User: The target is an RNA polymerase sigma-70 region 4 domain-containing protein.

Target sequence: MANQGASGVENADLPRTEWERLIDEWIFNERDRGILKRRLLDGITFERLAEEFDLSERHVKNIVYKGTDKIFKHI

Starting nanobody, numbered sequentially like the target: QVQLVESGGGLVQAEGSLRLSCLVSGDLDFMFIVGWYRQAPGKQREFVARILPLGTTEYADSVRGRFTISKDNSKKTLYLQMGSLQPEDTAVYYCRLRLITSYWGQGTQVTVSS

Predicted starting complex, target first:
């Protein structure tokens, strides 16, 4: 059953634990899970994440955009 | 730090059209889930339309086929093109950027007269 965004969940912000569950459920790559959690839940900048994971900033942004899109398809 | 400003609301006759704009300002990558919501007097705020980060659009059934959501990342602006407007579309329309926390605009009034 597709999430149409009209539910009370769509209107409310989710707690951290629910975001962690969604990331773990829909993002299979361990590195990408780490990047997403650090960016989305801890607010770490793309620049810092690129440095931390030894990736280009463009690559980190791509991981975050694709991961976020995938997660939100299930909310 | 992040500010959303809606514009384009007003009074319009049934079957008319309006285009709403939402300008996003602040030091923020435009990667949020962006969308429009509306609230009629005495009712709960309801979903209208959203765009996912990679461009997929979703609409409430009540507006599908009549409304079109779009964005311009270079201008940091979200749009809602509203056509075939009906009196039941009368509401305050809010733009929203959502991730962990939501940012909401102050809203713009749309009034559709018969």
């Amino acid at each position: 059953m597709a999430n149409q965004g009209a539910s009370g969940v769509e209107n409310a912000d989710l707690p951290r634990t629910e975001w962690e569950r969604l990331i773990d459920e829909w993002i299979f790559n361990e590195r990408d899970r780490g990047i997403l959690k650090r960016r989305l839940l801890d607010g770490i900048t793309f620049e810092r994440l690129a440095e931390e994971f030894d990736l280009s900033e463009r690559h980190v942004k791509n991981i975050v955009y694709k991961g976020t899109d995938k997660i939100f398809k299930h909310i | 730090q992040v500010q959303l400003v809606e514009s384009g609301g007003g009074l319009v006759q049934a079957e008319g059209s309006l285009r709403l704009s939402c300008l996003v300002s602040g030091d923020l990558d435009f990667m949020f889930i962006v969308g429009w919501y509306r609230q009629a007097p005495g009712k709960q705020r309801e979903f209208v339309a959203r765009i996912l980060p990679l461009g997929t659009t979703e609409y409430a059934d009540s507006v599908r086929g009549r409304f079109t959501i779009s964005k311009d990342n270079s201008k940091k602006t979200l749009y809602l093109q509203m056509g075939s407007l009906q009196p039941e579309d009368t509401a305050v329309y809010y733009c929203r950027l959502r991730l962990i926390t939501s940012y909401w605009g102050q809203g713009t009034q749309v009034t559709v007269s018969s």

Advisor: All structures and outcomes here come from comparing computer predictions, not from measurements.

User: The first trial changes the binder's Arg96 to Asn and Ile100 to Phe in CDR3. Arg96 hydrogen-bonds to the target backbone at Glu10 and Asn11 and forms a salt bridge with Asp13, while Ile100 rests against target Trp19, Leu40 and Leu41. What happens?

Advisor: Predicted affinity is lower, so the starting design remains the running best. No reliable pose emerges, though losing arginine's charge and reach is a plausible cost.

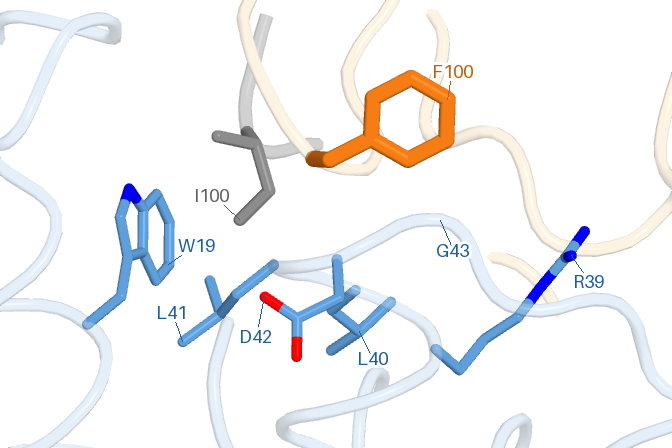
Ile100 to Phe near target Trp19, Leu40 and Leu41, with the old side chain gray, the new one orange and target residues blue. Here and below, any dashes link polar atoms that lie close in one sampled model; the description keeps to bonds found in a majority of the models.

User: What about Pro53 to Ala in CDR2 with Leu99 to Asp in CDR3? The proline touches target Thr68 and Asp69, the leucine target Leu40 and Phe72.

Advisor: The modelled interaction gets weaker, and the binder's placement is uncertain. A negative charge may be unwelcome beside those nonpolar residues.

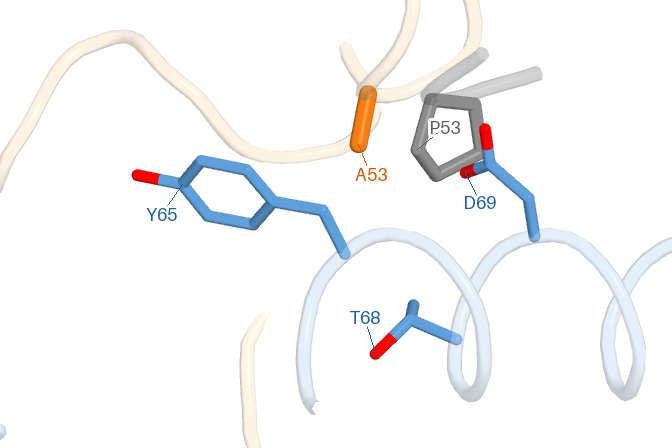
Pro53 to Ala near target Tyr65, Thr68 and Asp69.

User: And Met31 to Leu in CDR1 with Ser102 to Asp in CDR3? Met31 lies against target Arg39, Val64 and Tyr65, and the serine hydrogen-bonds to target Asp13.

Advisor: This pair lowers predicted affinity. There is no dependable pose to inspect, but the new aspartate could repel target Asp13.

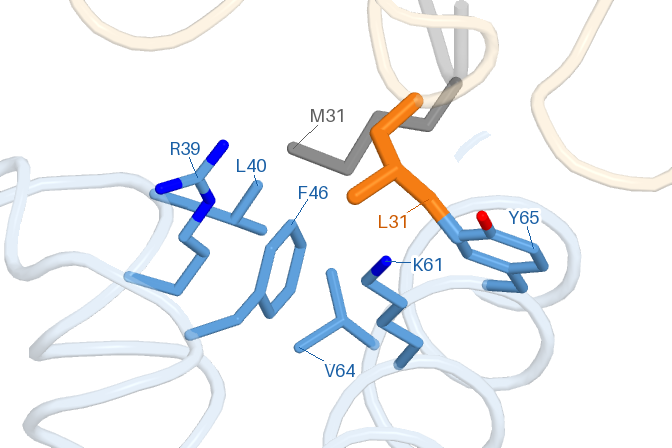
Met31 to Leu near target Arg39, Val64 and Tyr65.

User: Next are Phe30 to Leu and Ile33 to Leu in CDR1. Phe30 has no consistent contact, and Ile33 touches target Phe72. How do they fare?

Advisor: The modelled interaction gets stronger, making this the running best. Leu30 makes no steady contact either, and Leu33 still meets target Phe72, which binder Leu99 no longer does. Leucine's shape may suit that ring better, but the contacts do not clearly explain the gain.

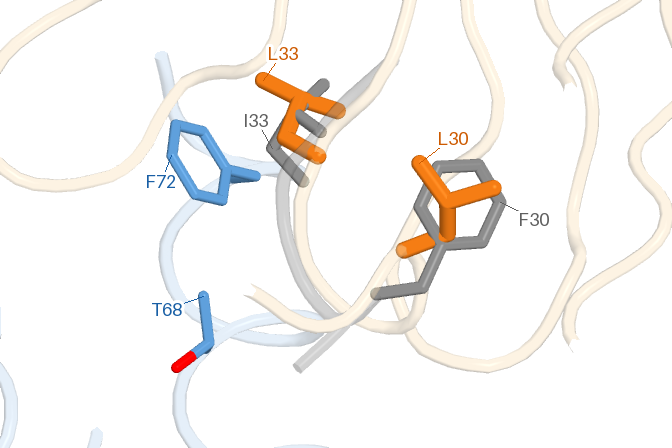
Ile33 to Leu and Phe30 to Leu, with target Thr68 and Phe72.

User: What of Leu54 to Tyr in CDR2 with Ile100 to Phe? Leu54 contacts target Tyr65, Lys66 and Asp69, its backbone hydrogen-bonding to Asp69. Binder Ile100 now only grazes target Asp13, Trp19, Leu40 and Leu41.

Advisor: Predicted affinity is much lower. The binder shifts, and Tyr54 trades the backbone bond for a hydrogen bond to target Asn62. Phe100 meets target Leu41 and Gly43 and bonds backbone to backbone with Leu40, while binder Met31, Leu52 and Pro53 lose contacts along the target helix. The larger rings may force a poorer fit.

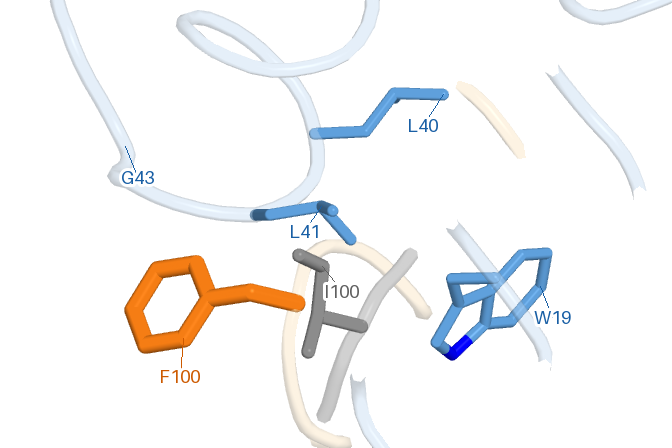
Ile100 to Phe near target Leu40, Leu41 and Gly43.

User: How about Phe32 to Leu in CDR1 with Leu99 to Asn? Both old side chains touch target Leu40.

Advisor: The modelled interaction gets much stronger, and both substitutions join the running best. Leu32 nestles against target Tyr65, Thr68 and Phe72, while Asn99 only brushes target Trp19 and Phe72. Binder Asp29 gains a salt bridge to target Arg39, and both it and binder Leu30 reach target Phe46, although Met31 stops packing against target Tyr65. The smaller residue at 32 may let CDR1 settle better, but either substitution could be responsible.

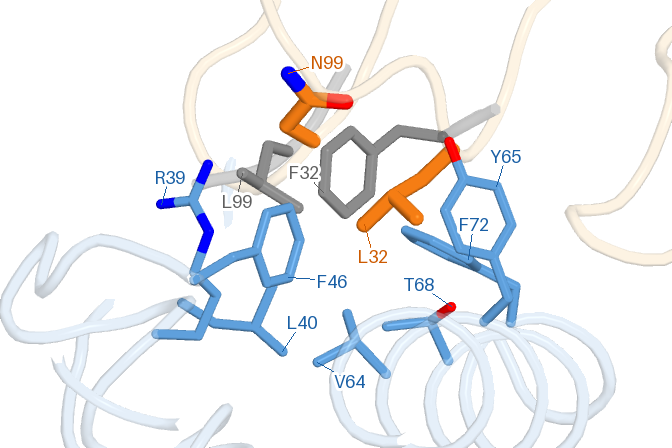
Phe32 to Leu and Leu99 to Asn, with target Leu40, Tyr65, Thr68 and Phe72.

User: What follows from Leu32 to Asn and Pro53 to Ala? Both residues currently touch target Tyr65, Thr68 and Phe72, and the proline also meets Asp69.

Advisor: Predicted affinity is far lower. Asn32 hardly reaches the target, Ala53 keeps target Tyr65 and makes a backbone hydrogen bond to Asp69, and the salt bridge from binder Asp29 disappears. A polar amide probably replaces leucine poorly on this largely nonpolar patch.

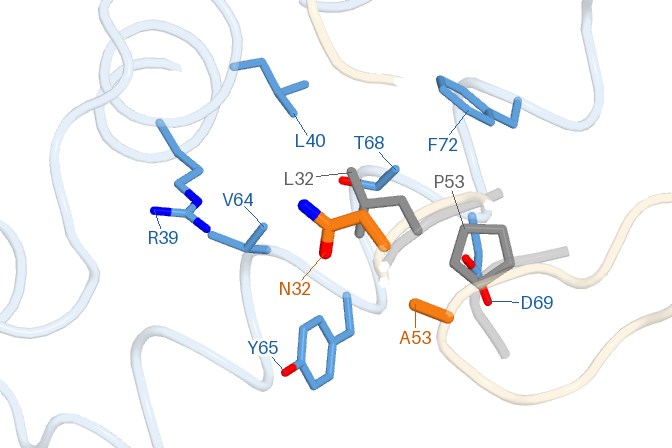
Pro53 to Ala and Leu32 to Asn, with target Tyr65, Asp69 and Phe72.

User: And Leu30 to Phe with Arg50 to His? Leu30 sits against target Phe46 and Tyr65, while Arg50, in CDR2, hydrogen-bonds to the target backbone at Phe72 and Ile75.

Advisor: The result is a much weaker modelled interaction. Neither new residue holds a steady contact. Histidine is probably too short to replace arginine's bonds, and lost packing at 30 may add to the cost.

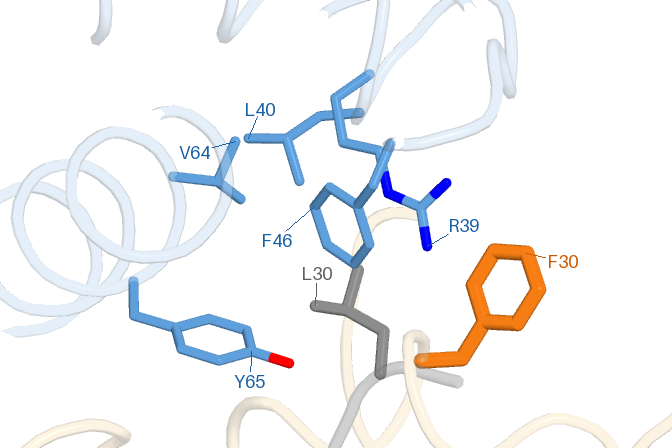
Leu30 to Phe, with target Phe46 and Tyr65.

User: Another trial pairs Leu54 to Phe with Arg98 to Ile. Leu54 still lies on target Tyr65, Lys66 and Asp69. Arg98, in CDR3, bonds to the backbone of target Ala12 and leans on Phe72. What is predicted?

Advisor: Much lower predicted affinity, with no trustworthy pose. Isoleucine's side chain cannot donate hydrogen bonds, which may matter alongside the added bulk at 54.

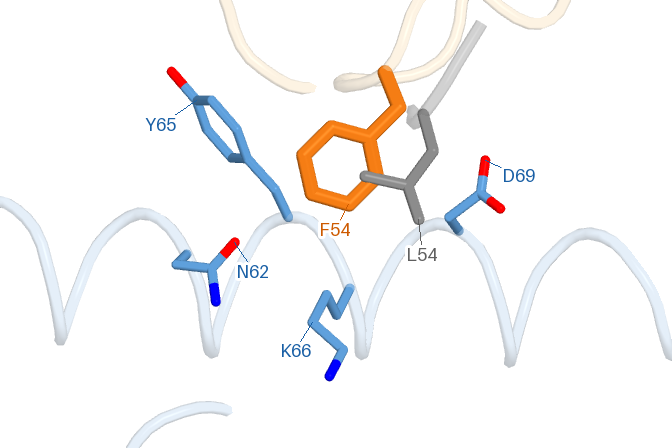
Leu54 to Phe near target Tyr65, Lys66 and Asp69.

User: What about Leu30 to Tyr with Thr101 to Lys? Leu30 touches target Phe46 and Tyr65, and Thr101, in CDR3, skims target Asp13.

Advisor: Predicted affinity is about the same, so the running best stands. Tyr30 keeps both contacts and adds target Arg39 and Leu40, but binder Asp29 loses target Phe46. Lys101 still only skims target Asp13. Position 30 apparently can accommodate a ring, and a positive charge near an aspartate need not form a salt bridge.

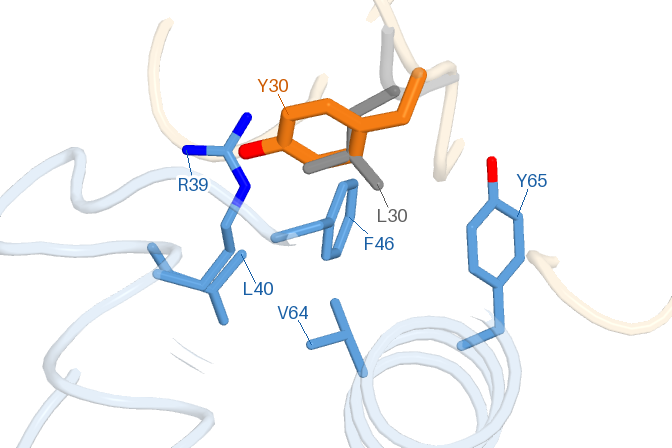
Leu30 to Tyr near target Arg39, Leu40, Phe46 and Tyr65.

User: How do Asp29 to Asn and Leu54 to Gly fare? Asp29, in CDR1, pairs with target Arg39 and touches Phe46, while the leucine covers target Tyr65, Lys66 and Asp69.

Advisor: The modelled interaction gets far weaker, and the binder cannot be placed reliably. Removing either the salt bridge's negative charge or the leucine's packing surface could account for that.

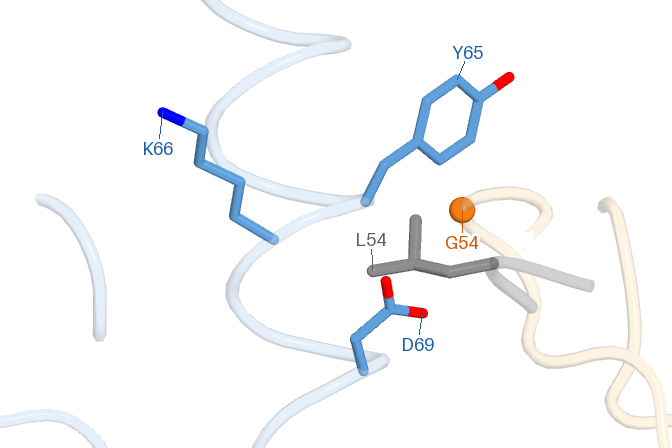
Leu54 to Gly near target Tyr65, Lys66 and Asp69.

User: And Leu32 to Ala with Pro53 to Tyr, where the old residues share target Tyr65, Thr68 and Phe72?

Advisor: The modelled interaction is essentially unchanged, and neither substitution is kept. In a shifted pose, Ala32 touches target Phe72, while Tyr53 meets target Tyr65 and bonds through its backbone to Asp69. CDR1 loses contacts, but binder Arg50 and Arg98 gain target Lys73 and Ile75 respectively, which may compensate.

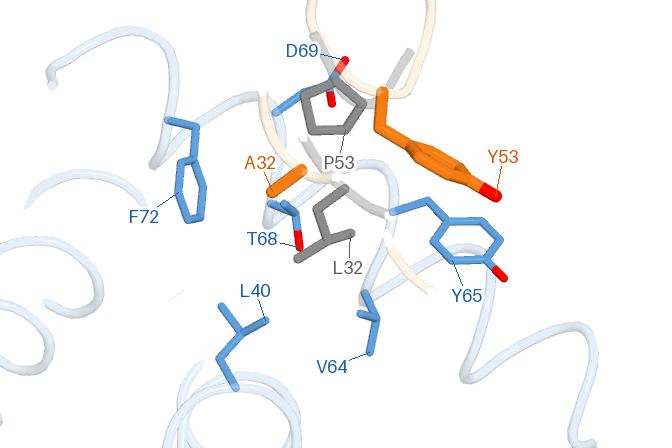
Pro53 to Tyr and Leu32 to Ala, with target Tyr65, Asp69 and Phe72.

User: What happens with Asn99 to Gly and Ser102 to Ile? Asn99 brushes target Trp19 and Phe72, and the serine hydrogen-bonds to target Asp13 through both backbone and side chain.

Advisor: Predicted affinity ends up much lower. Gly99 remains marginal, and Ile102 keeps the backbone bond and touches target Asn11 and Ala12, but has no hydroxyl to offer. Binder Met31 and Arg50 also lose hydrogen bonds, although Arg96 gains a salt bridge to target Glu10. The missing hydroxyl or a more flexible loop may be the cause.

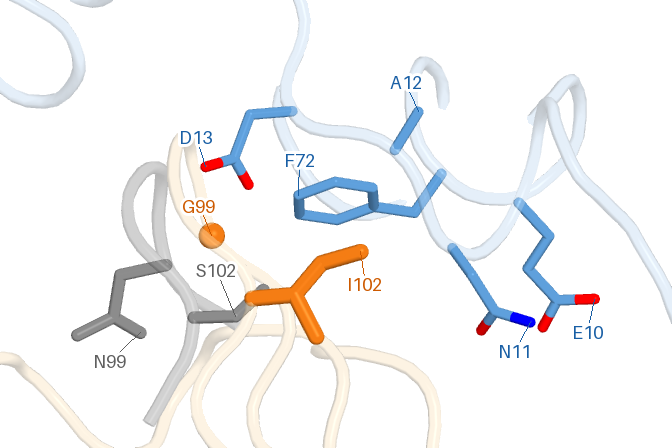
Ser102 to Ile and Asn99 to Gly, with target Asn11, Ala12, Asp13 and Phe72.

User: What of Arg50 to Leu with Leu54 to Phe? The arginine bonds to the target backbone at Phe72 and Ile75, and the leucine rests on target Tyr65, Lys66 and Asp69.

Advisor: Together they make the modelled interaction much weaker, leaving the pose unresolved. Leucine cannot supply arginine's hydrogen bonds, a likely cost, though Phe54 may also fit poorly.

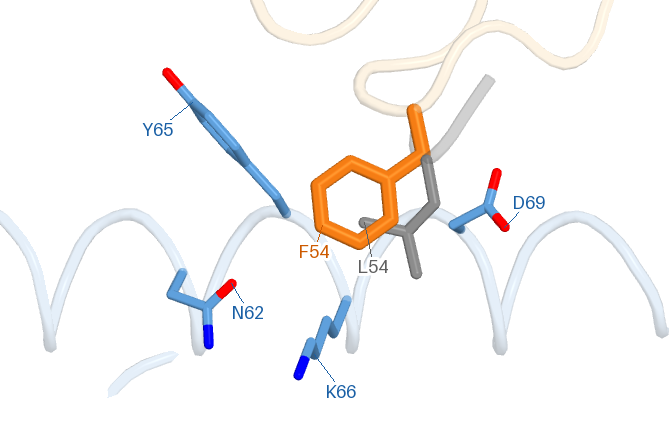
Leu54 to Phe near target Asn62, Tyr65, Lys66 and Asp69.

User: And Leu52 to Phe in CDR2 with Ile100 to Val? Leu52 touches target Lys73, and the isoleucine target Trp19 and Leu40.

Advisor: Predicted affinity is higher, and this becomes the running best. Phe52 spans target Phe72 and Lys73, while the smaller Val100 keeps both of isoleucine's contacts. Binder Thr56 gains a hydrogen bond to target Lys73, as Arg50 loses its bond to target Phe72. The added aromatic packing may help, though its effect is not isolated.

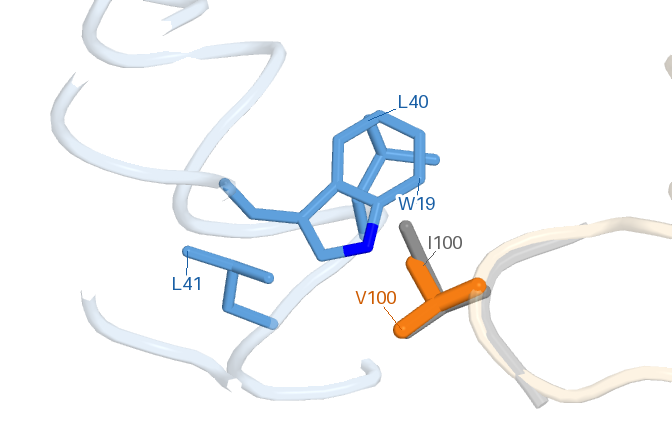
Ile100 to Val near target Trp19, Leu40 and Leu41.

User: How about Pro53 to Met with Arg96 to Asn? Pro53 contacts target Tyr65, Thr68, Asp69 and Phe72, and the arginine lies against target Asn11, bonding to its backbone.

Advisor: The modelled interaction gets far weaker. Met53 keeps target Tyr65 and makes a backbone bond to Asp69, and Asn96 still touches and hydrogen-bonds to target Asn11. However, the binder moves, and CDR1 loses contacts with target Phe46 and Tyr65. That may be the cost, though similar losses are tolerated with Ala32 and Tyr53, so the explanation is incomplete.

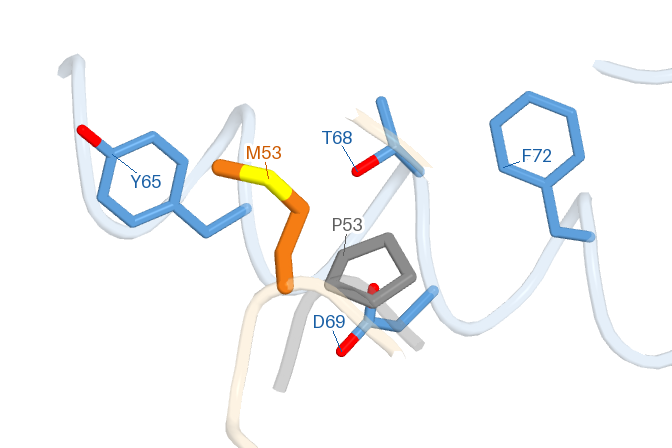
Pro53 to Met near target Tyr65, Thr68, Asp69 and Phe72.

User: Which design is best overall?

Advisor: The one carrying Phe30 to Leu, Phe32 to Leu, Ile33 to Leu, Leu52 to Phe, Leu99 to Asn and Ile100 to Val. Its predicted affinity is much higher than the starting design's, and its interface is confidently modelled.

Its sequence: QVQLVESGGGLVQAEGSLRLSCLVSGDLDLMLLVGWYRQAPGKQREFVARIFPLGTTEYADSVRGRFTISKDNSKKTLYLQMGSLQPEDTAVYYCRLRNVTSYWGQGTQVTVSS

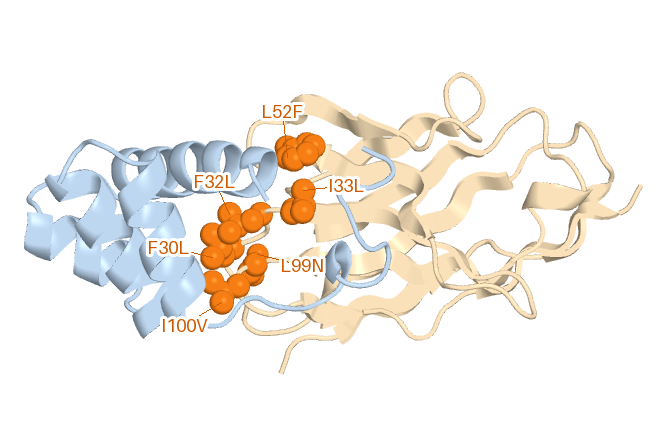
The whole final complex, with the target pale blue, the binder pale orange and side chains that differ from the start as orange spheres.

User: What does this target want from a binder?

Advisor: The predictions favor nonpolar cover along the target helix from Tyr65 to Lys73, supplied by binder leucines at 30, 32, 33 and 54, with Phe52 and Pro53. A modest aliphatic residue at binder position 100 suits target Trp19 and Leu40, while binder position 99 need not be hydrophobic.

Around that core they favor polar anchors: Asp29 for target Arg39, Arg50 for target Glu10, Thr56 for target Lys73, Arg96 and Arg98 for the target backbone from Glu10 to Ala12, and Ser102 for target Asp13.

They disfavor binders that replace those arginines, Asp29 or Ser102, or that carry an aromatic residue or glycine at 54, Phe at 100, Asn at 32, or Asp or Gly at 99. Because every trial pairs two substitutions, each preference at a single position remains an inference.